# Mutating a helical minibinder against a Streptomyces ATP-binding protein

The surface covered by the binder lies where a helical stretch of the target meets its β-strands, and it mixes exposed aromatic and aliphatic side chains with charged ones. The target is an ATP-binding protein from an unclassified Streptomyces, possibly a single domain of it, and the binder is a 78-residue miniprotein. All structures and outcomes here are computed predictions, and none comes from an experiment.

Target sequence: MASTSRGGRTYLSTPTSTGPPGYIETLERSDESVDRAEAFARHAVRVWSLDPVADRVALVMRELASNAVAFGTRGSICAAVRRVERRAVRVEVTDHARALPFLAPAASSGLRRVDEVAADWGTERLSWGGKAVWAIVRE

Starting binder: MTKEEALSLVDALAIQAATLKKEGMELTDKKLKKLFDFIRFNPEYDKDFEELEKEDPEFYKSLLDKLKERFKEVVKKQ

The predicted pose of the binder on its target:
Amino acid sequence: MASTSRGGRTYLSTPTSTGPPGYIETLERSDESVDRAEAFARHAVRVWSLDPVADRVALVMRELASNAVAFGTRGSICAAVRRVERRAVRVEVTDHARALPFLAPAASSGLRRVDEVAADWGTERLSWGGKAVWAIVRE
Amino acid sequence: MTKEEALSLVDALAIQAATLKKEGMELTDKKLKKLFDFIRFNPEYDKDFEELEKEDPEFYKSLLDKLKERFKEVVKKQ
């Protein structure tokens, strides 16, 4: 069983309960959480035996999570990876409270790298008022 | 949100798009729309944009075209 702890010390990914199969992790807003999101995404892809895209998925997760950590103002972030097709993975980062866009000059190179390796990317308004930034990596 | 504030956000976004282009990213109209969506659906602004659309729908509808025009202007100055 995955262990859990209080106070934001350690979170382990959990399977998604709805939609395409995947894993989701709620993380505090910190640089350490970016490293964990990247590692979690790479691991999930390898569990699915999609190793050829693991590095690209990890890169995309790092960029999206870094953006949320750098420009969000409060609360946790939610990182998810979902197998949306046999050889395609959707990476998603959601800001539970408020998210800032990719407007800062420092964030612009991150979006360029995502655009280079992802088949598609965008944003989605969530019904409860939050925003997700997502990308799809396809083999 | 005033019209001036909306145009200021569009101007900032056009400058960011021009920076991305200078770094090697291809900026199609579809990608400019995706960049616009980052501010349009940001929870900080989305109610403001909804109210602006109600107050002046023609101005609101013009914002994407203004982004495209401003982007082209900024790129030419490079």
């Amino acid at each position: 069983m995955a262990s859990t702890s209080r106070g934001g010390r350690t979170y382990l990914s959990t399977p998604t309960s709805t939609g395409p199969p995947g894993y989701i992790e709620t993380l505090e807003r910190s640089d350490e959480s970016v490293d964990r999101a990247e590692a979690f995404a790479r691991h999930a892809v390898r569990v699915w035996s999609l190793d050829p895209v693991a590095d690209r998925v990890a890169l995309v997760m790092r960029e999206l999570a870094s953006n949320a950590v750098a420009f969000g103002t409060r609360g946790s972030i939610c990182a998810a990876v979902r197998r949306v097709e046999r050889r395609a993975v959707r990476v998603e980062v959601t800001d539970h409270a408020r998210a800032l866009p990719f407007l800062a000059p420092a964030a612009s190179s991150g979006l360029r790298r995502v655009d280079e390796v992802a088949a598609d990317w965008g944003t989605e308004r969530l019904s409860w008022g939050g925003k997700a930034v997502w990308a799809i990596v396809r083999e | 949100m005033t019209k001036e504030e909306a145009l200021s956000l569009v101007d900032a976004l056009a400058i960011q798009a021009a920076t991305l282009k200078k770094e090697g990213m291809e900026l199609t109209d579809k990608k400019l729309k995706k960049l616009f969506d980052f501010i349009r659906f940001n929870p900080e602004y989305d109610k403001d944009f909804e109210e602006l659309e109600k107050e002046d729908p023609e101005f609101y509808k013009s914002l994407l075209d203004k982004l495209k025009e401003r982007f082209k202007e900024v790129v030419k100055k490079q």

At the start, binder Phe38 rests among target Phe102, Trp121, Thr123 and Val133. Binder Lys31 and Lys34 pair with target Asp115 and Asp120, while binder Asp46 and Glu50 both pair with target Arg125. Throughout, residues numbered 96 or higher are the target's, and the rest are the binder's. Each design is made from the working design, the best so far, and compared with it.

## Design 1: Leu20Ile/Ile39Ala/Phe41Met/Asn42Arg

Leu20 touches target Ser108, Ile39 meets Leu103, Phe41 leans on Arg125, and Asn42 hydrogen-bonds to the Ala99 backbone. When it comes to these four mutations, predicted binding stays about where it was.

Met41 reaches Thr123, Arg125 and Lys131, but Ile20 and Ala39 lose steady contact and Arg42 only grazes Arg98. Gains and losses may cancel. The starting binder remains the working design.

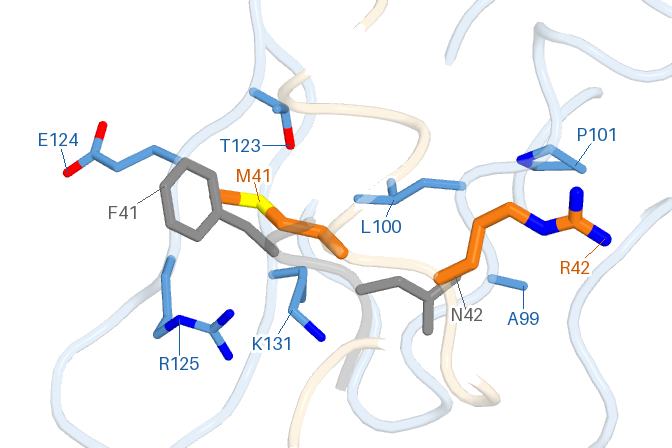
Phe41Met and Asn42Arg near target Ala99, Thr123, Arg125 and Lys131, with old side chains gray, new ones orange and target residues blue. The close-ups each come from a single predicted structure, whose polar contacts are dashed; the discussion ignores those that don't recur across predictions.

## Design 2: Asn42Asp

Asn42, in the loop after helix 2, bonds to the backbone of target Ala99. Should Asn42Asp be made, recognition of the target is expected to continue essentially unaltered.

Asp42 exchanges that hydrogen bond for a salt bridge with Lys131, apparently an even trade. The mutation is not kept.

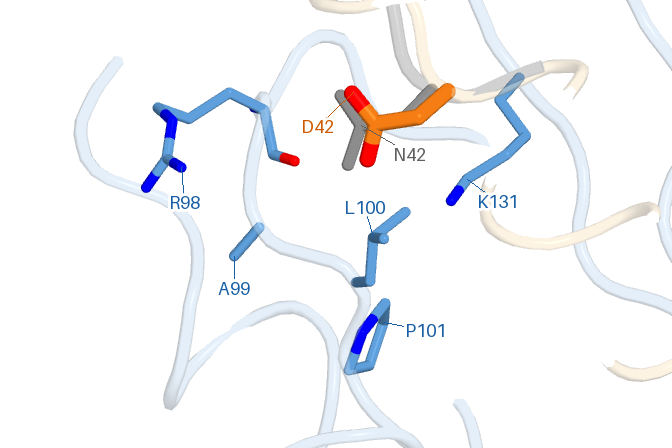
Asn42Asp beside target Arg98, Ala99, Leu100 and Lys131.

## Design 3: Glu23Gln

Glu23, on helix 1, brushes target Ser108, Ser109 and Arg112. The computed annotation for Glu23Gln reads: probably a neutral change.

Gln23 makes the same faint contacts, which suggests that the negative charge contributes little despite the nearby arginine. The working design stands.

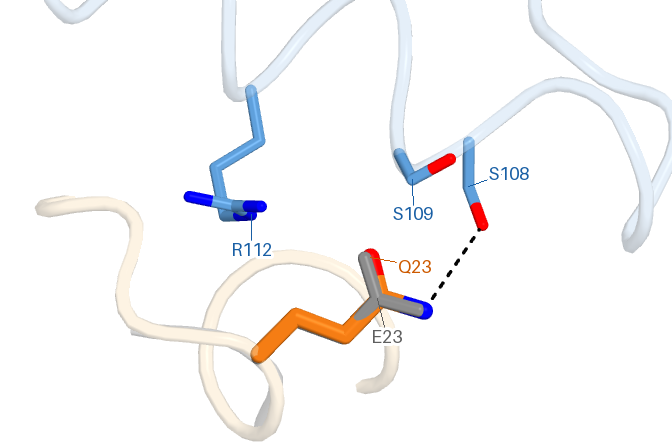
Glu23Gln facing target Ser108, Ser109 and Arg112.

## Design 4: Glu23Gln/Asn42Asp

Glu23 lies loosely against target Ser108, Ser109 and Arg112, and Asn42 holds the Ala99 backbone. What is modeled here is the two mutations together, and they appear to leave binding unaffected.

Gln23 remains peripheral, and Asp42 only skims Ala99, Leu100 and Lys131. Neither forms a firm contact, and the pair is set aside.

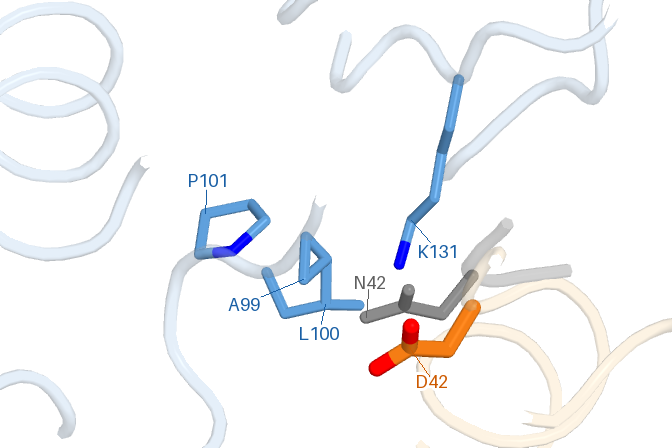
Asn42Asp with target Ala99, Leu100, Pro101 and Lys131.

## Design 5: Glu23Asp/Lys34Pro

Glu23 makes only light contact around target Ser108. Lys34, on helix 2, forms a salt bridge with Asp120, lies against Trp121 and hydrogen-bonds to its backbone. When introduced into this binder, the two mutations are predicted to impair binding severely.

The binder can no longer be placed reliably on the target. Proline lacks lysine's charge and tends to break helices, making it the likelier cause, though the mutations are not separated. Both are dropped.

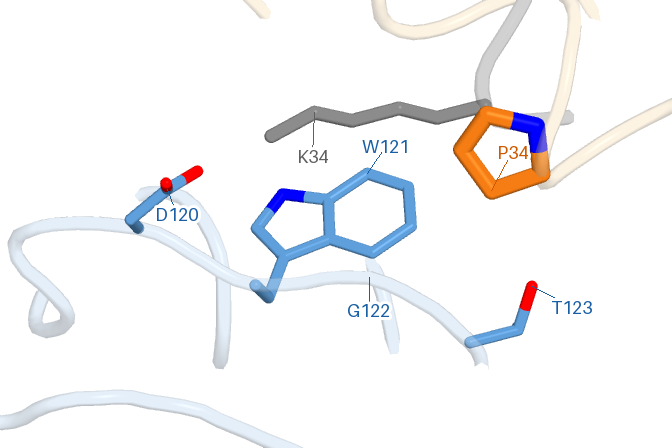
Lys34Pro opposite target Asp120, Trp121, Gly122 and Thr123.

## Design 6: Lys34Val/Asp46Leu

Lys34 engages target Asp120 and Trp121, and Asp46, on helix 3, pairs with Arg125. After these mutations, the binder shows a large loss in predicted affinity relative to the working design.

No dependable binding mode emerges. Neither hydrophobic replacement can form a salt bridge, which plausibly explains the loss, but their shares are unknown. Neither is kept.

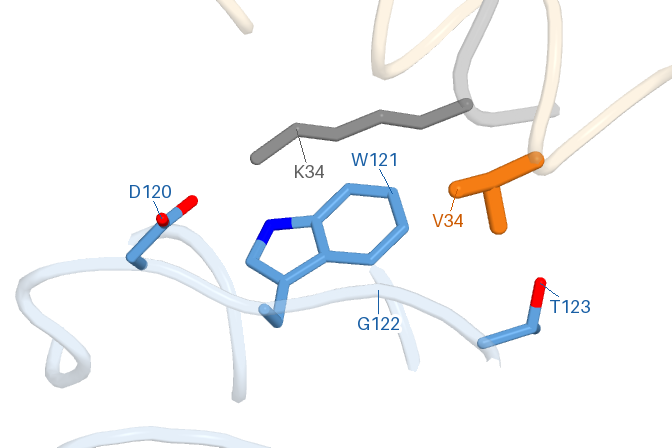
Lys34Val alongside target Asp120, Trp121, Gly122 and Thr123.

## Design 7: Gln16Ala/Glu23Gln/Asn42Asp/Glu50Asp

On helix 1, Gln16 touches target Leu103 and Glu23 grazes Ser108, Ser109 and Arg112. Asn42 bonds to Ala99, and Glu50, on helix 3, pairs with Arg125. Now, when it comes to this combination, predicted binding gets better.

Ala16 still meets Leu103 and Asp50 keeps the salt bridge, while Gln23 and Asp42 touch the target only lightly. Those last two were neutral in design 4, so the gain probably involves Gln16Ala, Glu50Asp or both. Shorter side chains may make the same contacts while giving up less freedom of motion. All four mutations enter the working design.

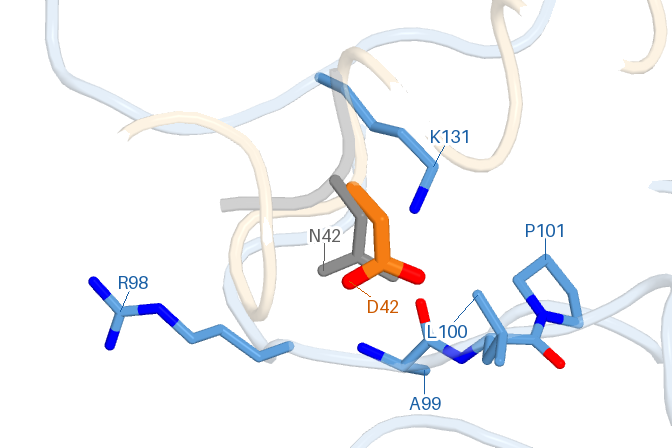
Asn42Asp among target Arg98, Ala99, Leu100 and Lys131.

## Design 8: Phe41Ile

Phe41, at the end of helix 2, rests against target Arg125. What is modeled in this case is Phe41Ile, and it appears to enhance binding.

Ile41 contacts Ala99, Thr123, Glu124, Arg125 and Lys131. In the adjoining binder loop, Asp42 gains a salt bridge with Arg98 and Pro43 reaches Ala97. The compact, branched side chain seems to fit against the strands better than the ring, perhaps letting the loop settle. Ile41 is carried forward.

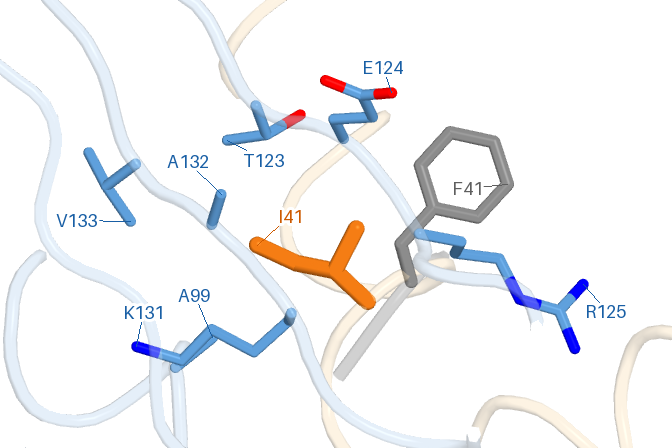
Phe41Ile against target Ala99, Thr123, Glu124, Arg125 and Lys131.

## Design 9: Leu35Glu

Leu35, on helix 2, makes a hydrophobic contact with target Leu103. When introduced into the working design, Leu35Glu sharply impairs modeled binding.

The complex has no trustworthy arrangement. Glutamate would put a charge near the nonpolar Leu103, Leu111 and Trp121, where shedding its water is probably costly. Leu35 stays.

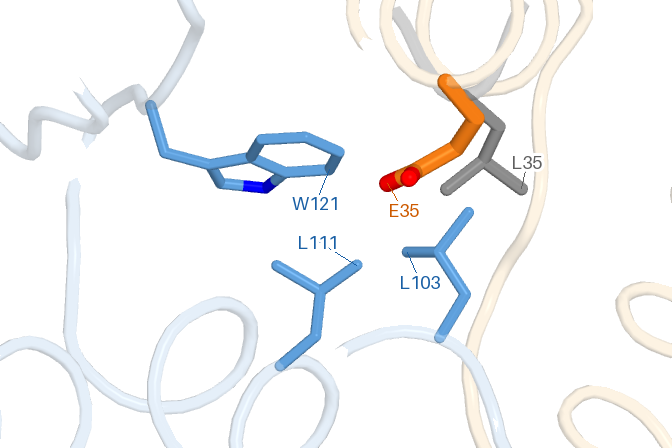
Leu35Glu laid onto the earlier design's pose, with target Leu103, Leu111 and Trp121.

## Design 10: Lys33Glu

Lys33 sits on helix 2 without any lasting contact with the target. After Lys33Glu, the binder is expected to show rough parity in affinity with the working design.

Glu33 also stays clear of the target, which may be why the charge reversal is tolerated. Contacts shift elsewhere with no evident net effect, and the mutation is not adopted.

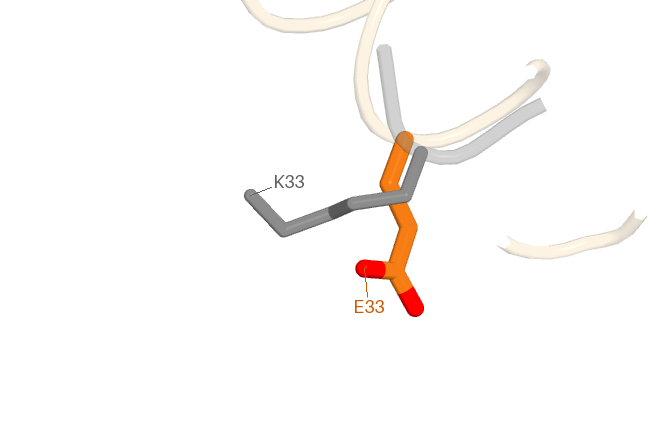
Lys33Glu, with no target residue close enough to be drawn.

## Design 11: Gln23Met/Lys34Ala/Phe38Leu/Tyr45Phe

Gln23 now hydrogen-bonds to target Ser109, Lys34 holds Asp120 and Trp121, and loop residue Tyr45 touches Leu100. Phe38 nestles among Ala99, Phe102, Leu103, Trp121, Thr123 and Val133. Should these mutations be made, recognition of the target is predicted to deteriorate greatly.

The binder's placement becomes too uncertain to read contacts. Losing the lysine and shrinking the central aromatic residue are both plausible causes, but neither is isolated. All four are discarded.

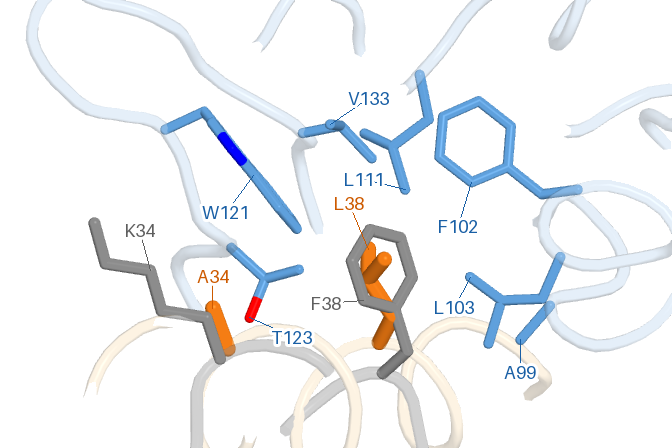
Phe38Leu and Lys34Ala near target Phe102, Leu103, Trp121 and Val133.

## Design 12: Lys34Ser

Lys34 pairs with target Asp120, lies along Trp121 and bonds to its backbone. The computed annotation for Lys34Ser reads: probably a far worse binder.

Ser34 still touches Trp121, but the salt bridge and hydrogen bond vanish. Farther off, Ile41 loses Arg125 and Asp42 loses its bond to Ala99. Serine is short and uncharged, so lysine's reach and charge seem to be what matters, a reading that also fits the proline, valine and alanine designs. Lys34 is retained.

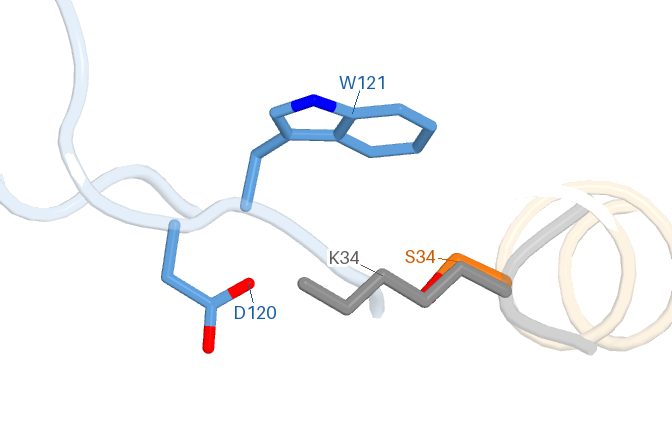
Lys34Ser next to target Asp120 and Trp121.

## Design 13: Leu13Ala/Asp46Ser

Leu13, on helix 1, only skims target Leu103, and Asp46 forms a salt bridge with Arg125. When it comes to this pair, computed binding gets better.

Ala13 remains marginal, and Ser46 lies against Arg125 without the charge pairing. Phe38 gains Leu111, Pro43 meets Lys131 and Tyr45 hydrogen-bonds to Arg98, while some contacts lapse, including Leu35 with Leu103. The smaller residues may let the binder reseat, although neither can be credited alone. Both join the working design.

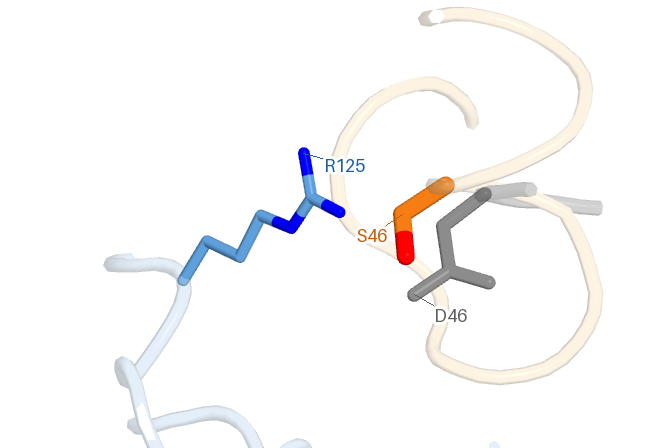
Asp46Ser beside target Arg125.

## Design 14: Lys34Leu/Phe38Trp/Ile41Leu/Asp42Val

Lys34 holds target Asp120 and Trp121, Phe38 fills the hydrophobic patch, and Ile41 meets Thr123, Arg125 and Lys131. Asp42 pairs with Arg98 and bonds to the Ala99 and Leu100 backbone. What is modeled is the replacement of all four, and it appears to impair binding drastically.

No credible docking remains. Leucine and valine cannot make the polar bonds at positions 34 and 42, and tryptophan may crowd the patch, but the effects cannot be separated. The working design is unchanged.

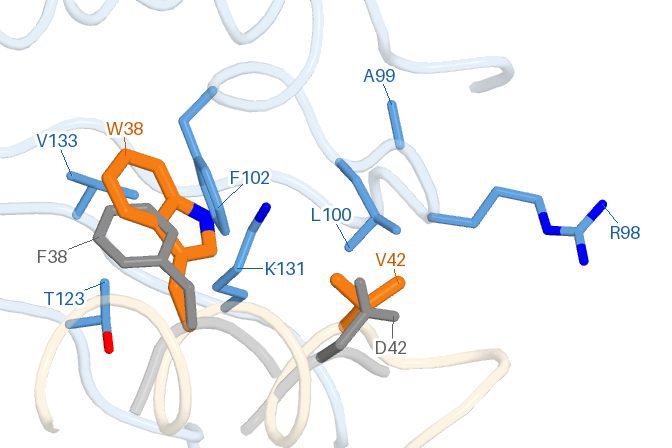
Phe38Trp and Asp42Val with target Arg98, Ala99, Phe102, Thr123 and Val133.

## Design 15: Ala6Val/Lys33Glu

Neither Ala6, on helix 1, nor Lys33, on helix 2, touches the target consistently. When introduced together, the mutations have no appreciable effect on predicted binding.

Val6 and Glu33 also remain outside the interface, the likely reason that so little changes. Neither is carried forward.

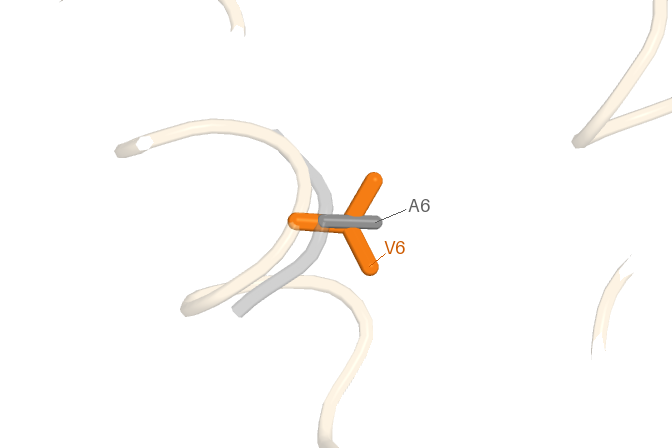
Ala6Val, with no target residue near enough to appear.

## Design 16: Glu53Lys

Glu53, on helix 3, has no stable contact with the target. After Glu53Lys, the binder shows a loss in predicted affinity relative to the working design.

Lys53 has no stable contact either, so direct contacts do not explain the result, though Phe38 loses Leu111. Helix 3 faces target Arg125, and added positive charge may be unfavorable at a distance. Glu53 stays.

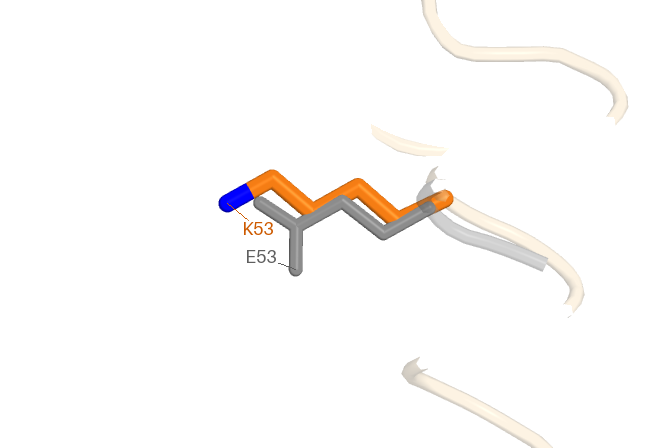
Glu53Lys, with no target residue within drawing range.

## Design 17: Ala6Val

Ala6 lies early in helix 1, off the interface. Should Ala6Val be made alone, recognition of the target is expected to continue much as before.

Val6 finds no steady partner on the target, consistent with design 15. The working design keeps alanine.

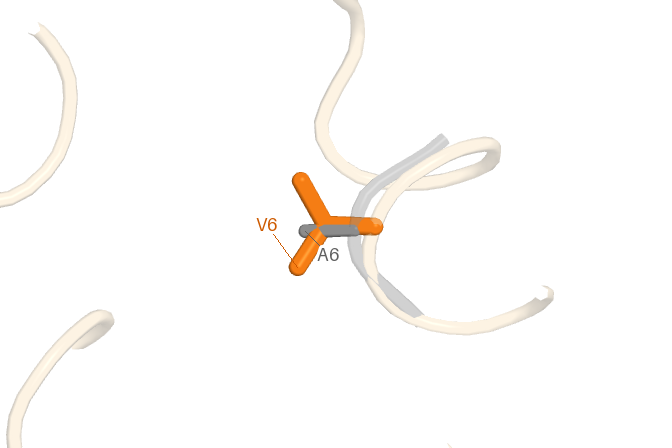
Ala6Val, with no target residue close enough to show.

## The resulting binder

Design 13 is the best overall, carrying Leu13Ala/Gln16Ala/Glu23Gln/Phe41Ile/Asn42Asp/Asp46Ser/Glu50Asp. It is predicted to bind far better than the starting binder, and its interface is modeled with confidence.

Final binder: MTKEEALSLVDAAAIAAATLKKQGMELTDKKLKKLFDFIRIDPEYSKDFDELEKEDPEFYKSLLDKLKERFKEVVKKQ

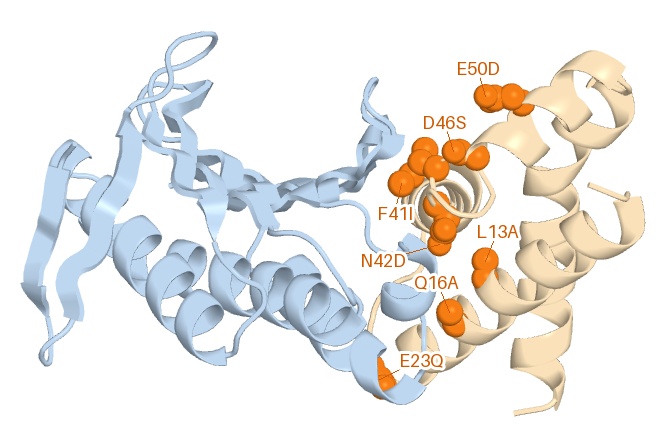
The whole final complex, with the target pale blue, the binder pale orange and side chains that differ from the start as orange spheres.

## What this target wants from a binder

The predictions favor an interface built around binder helix 2. Lysine at position 34, reaching target Asp120 and the Trp121 backbone, has the clearest support, since every design that replaces it fares far worse. Isoleucine is preferred to phenylalanine at 41, against Thr123, Arg125 and Lys131. Phe38 fills the hydrophobic center, although its replacements always accompany a Lys34 mutation, so the case for it rests on its contacts.

Around this core, the favored design matches the target's charges: Lys31 with Asp115, Asp42 with Arg98 and Asp50 with Arg125. Extra salt bridges are not automatically rewarded, as Asn42Asp alone is neutral and the one at position 46 proves dispensable. Smaller side chains at 13, 16, 46 and 50 are favored in the combinations tried, while positions 6 and 33 tolerate their substitutions.

The predictions argue against removing Lys34, putting an acidic residue in place of the hydrophobic Leu35, or turning Glu53 positive.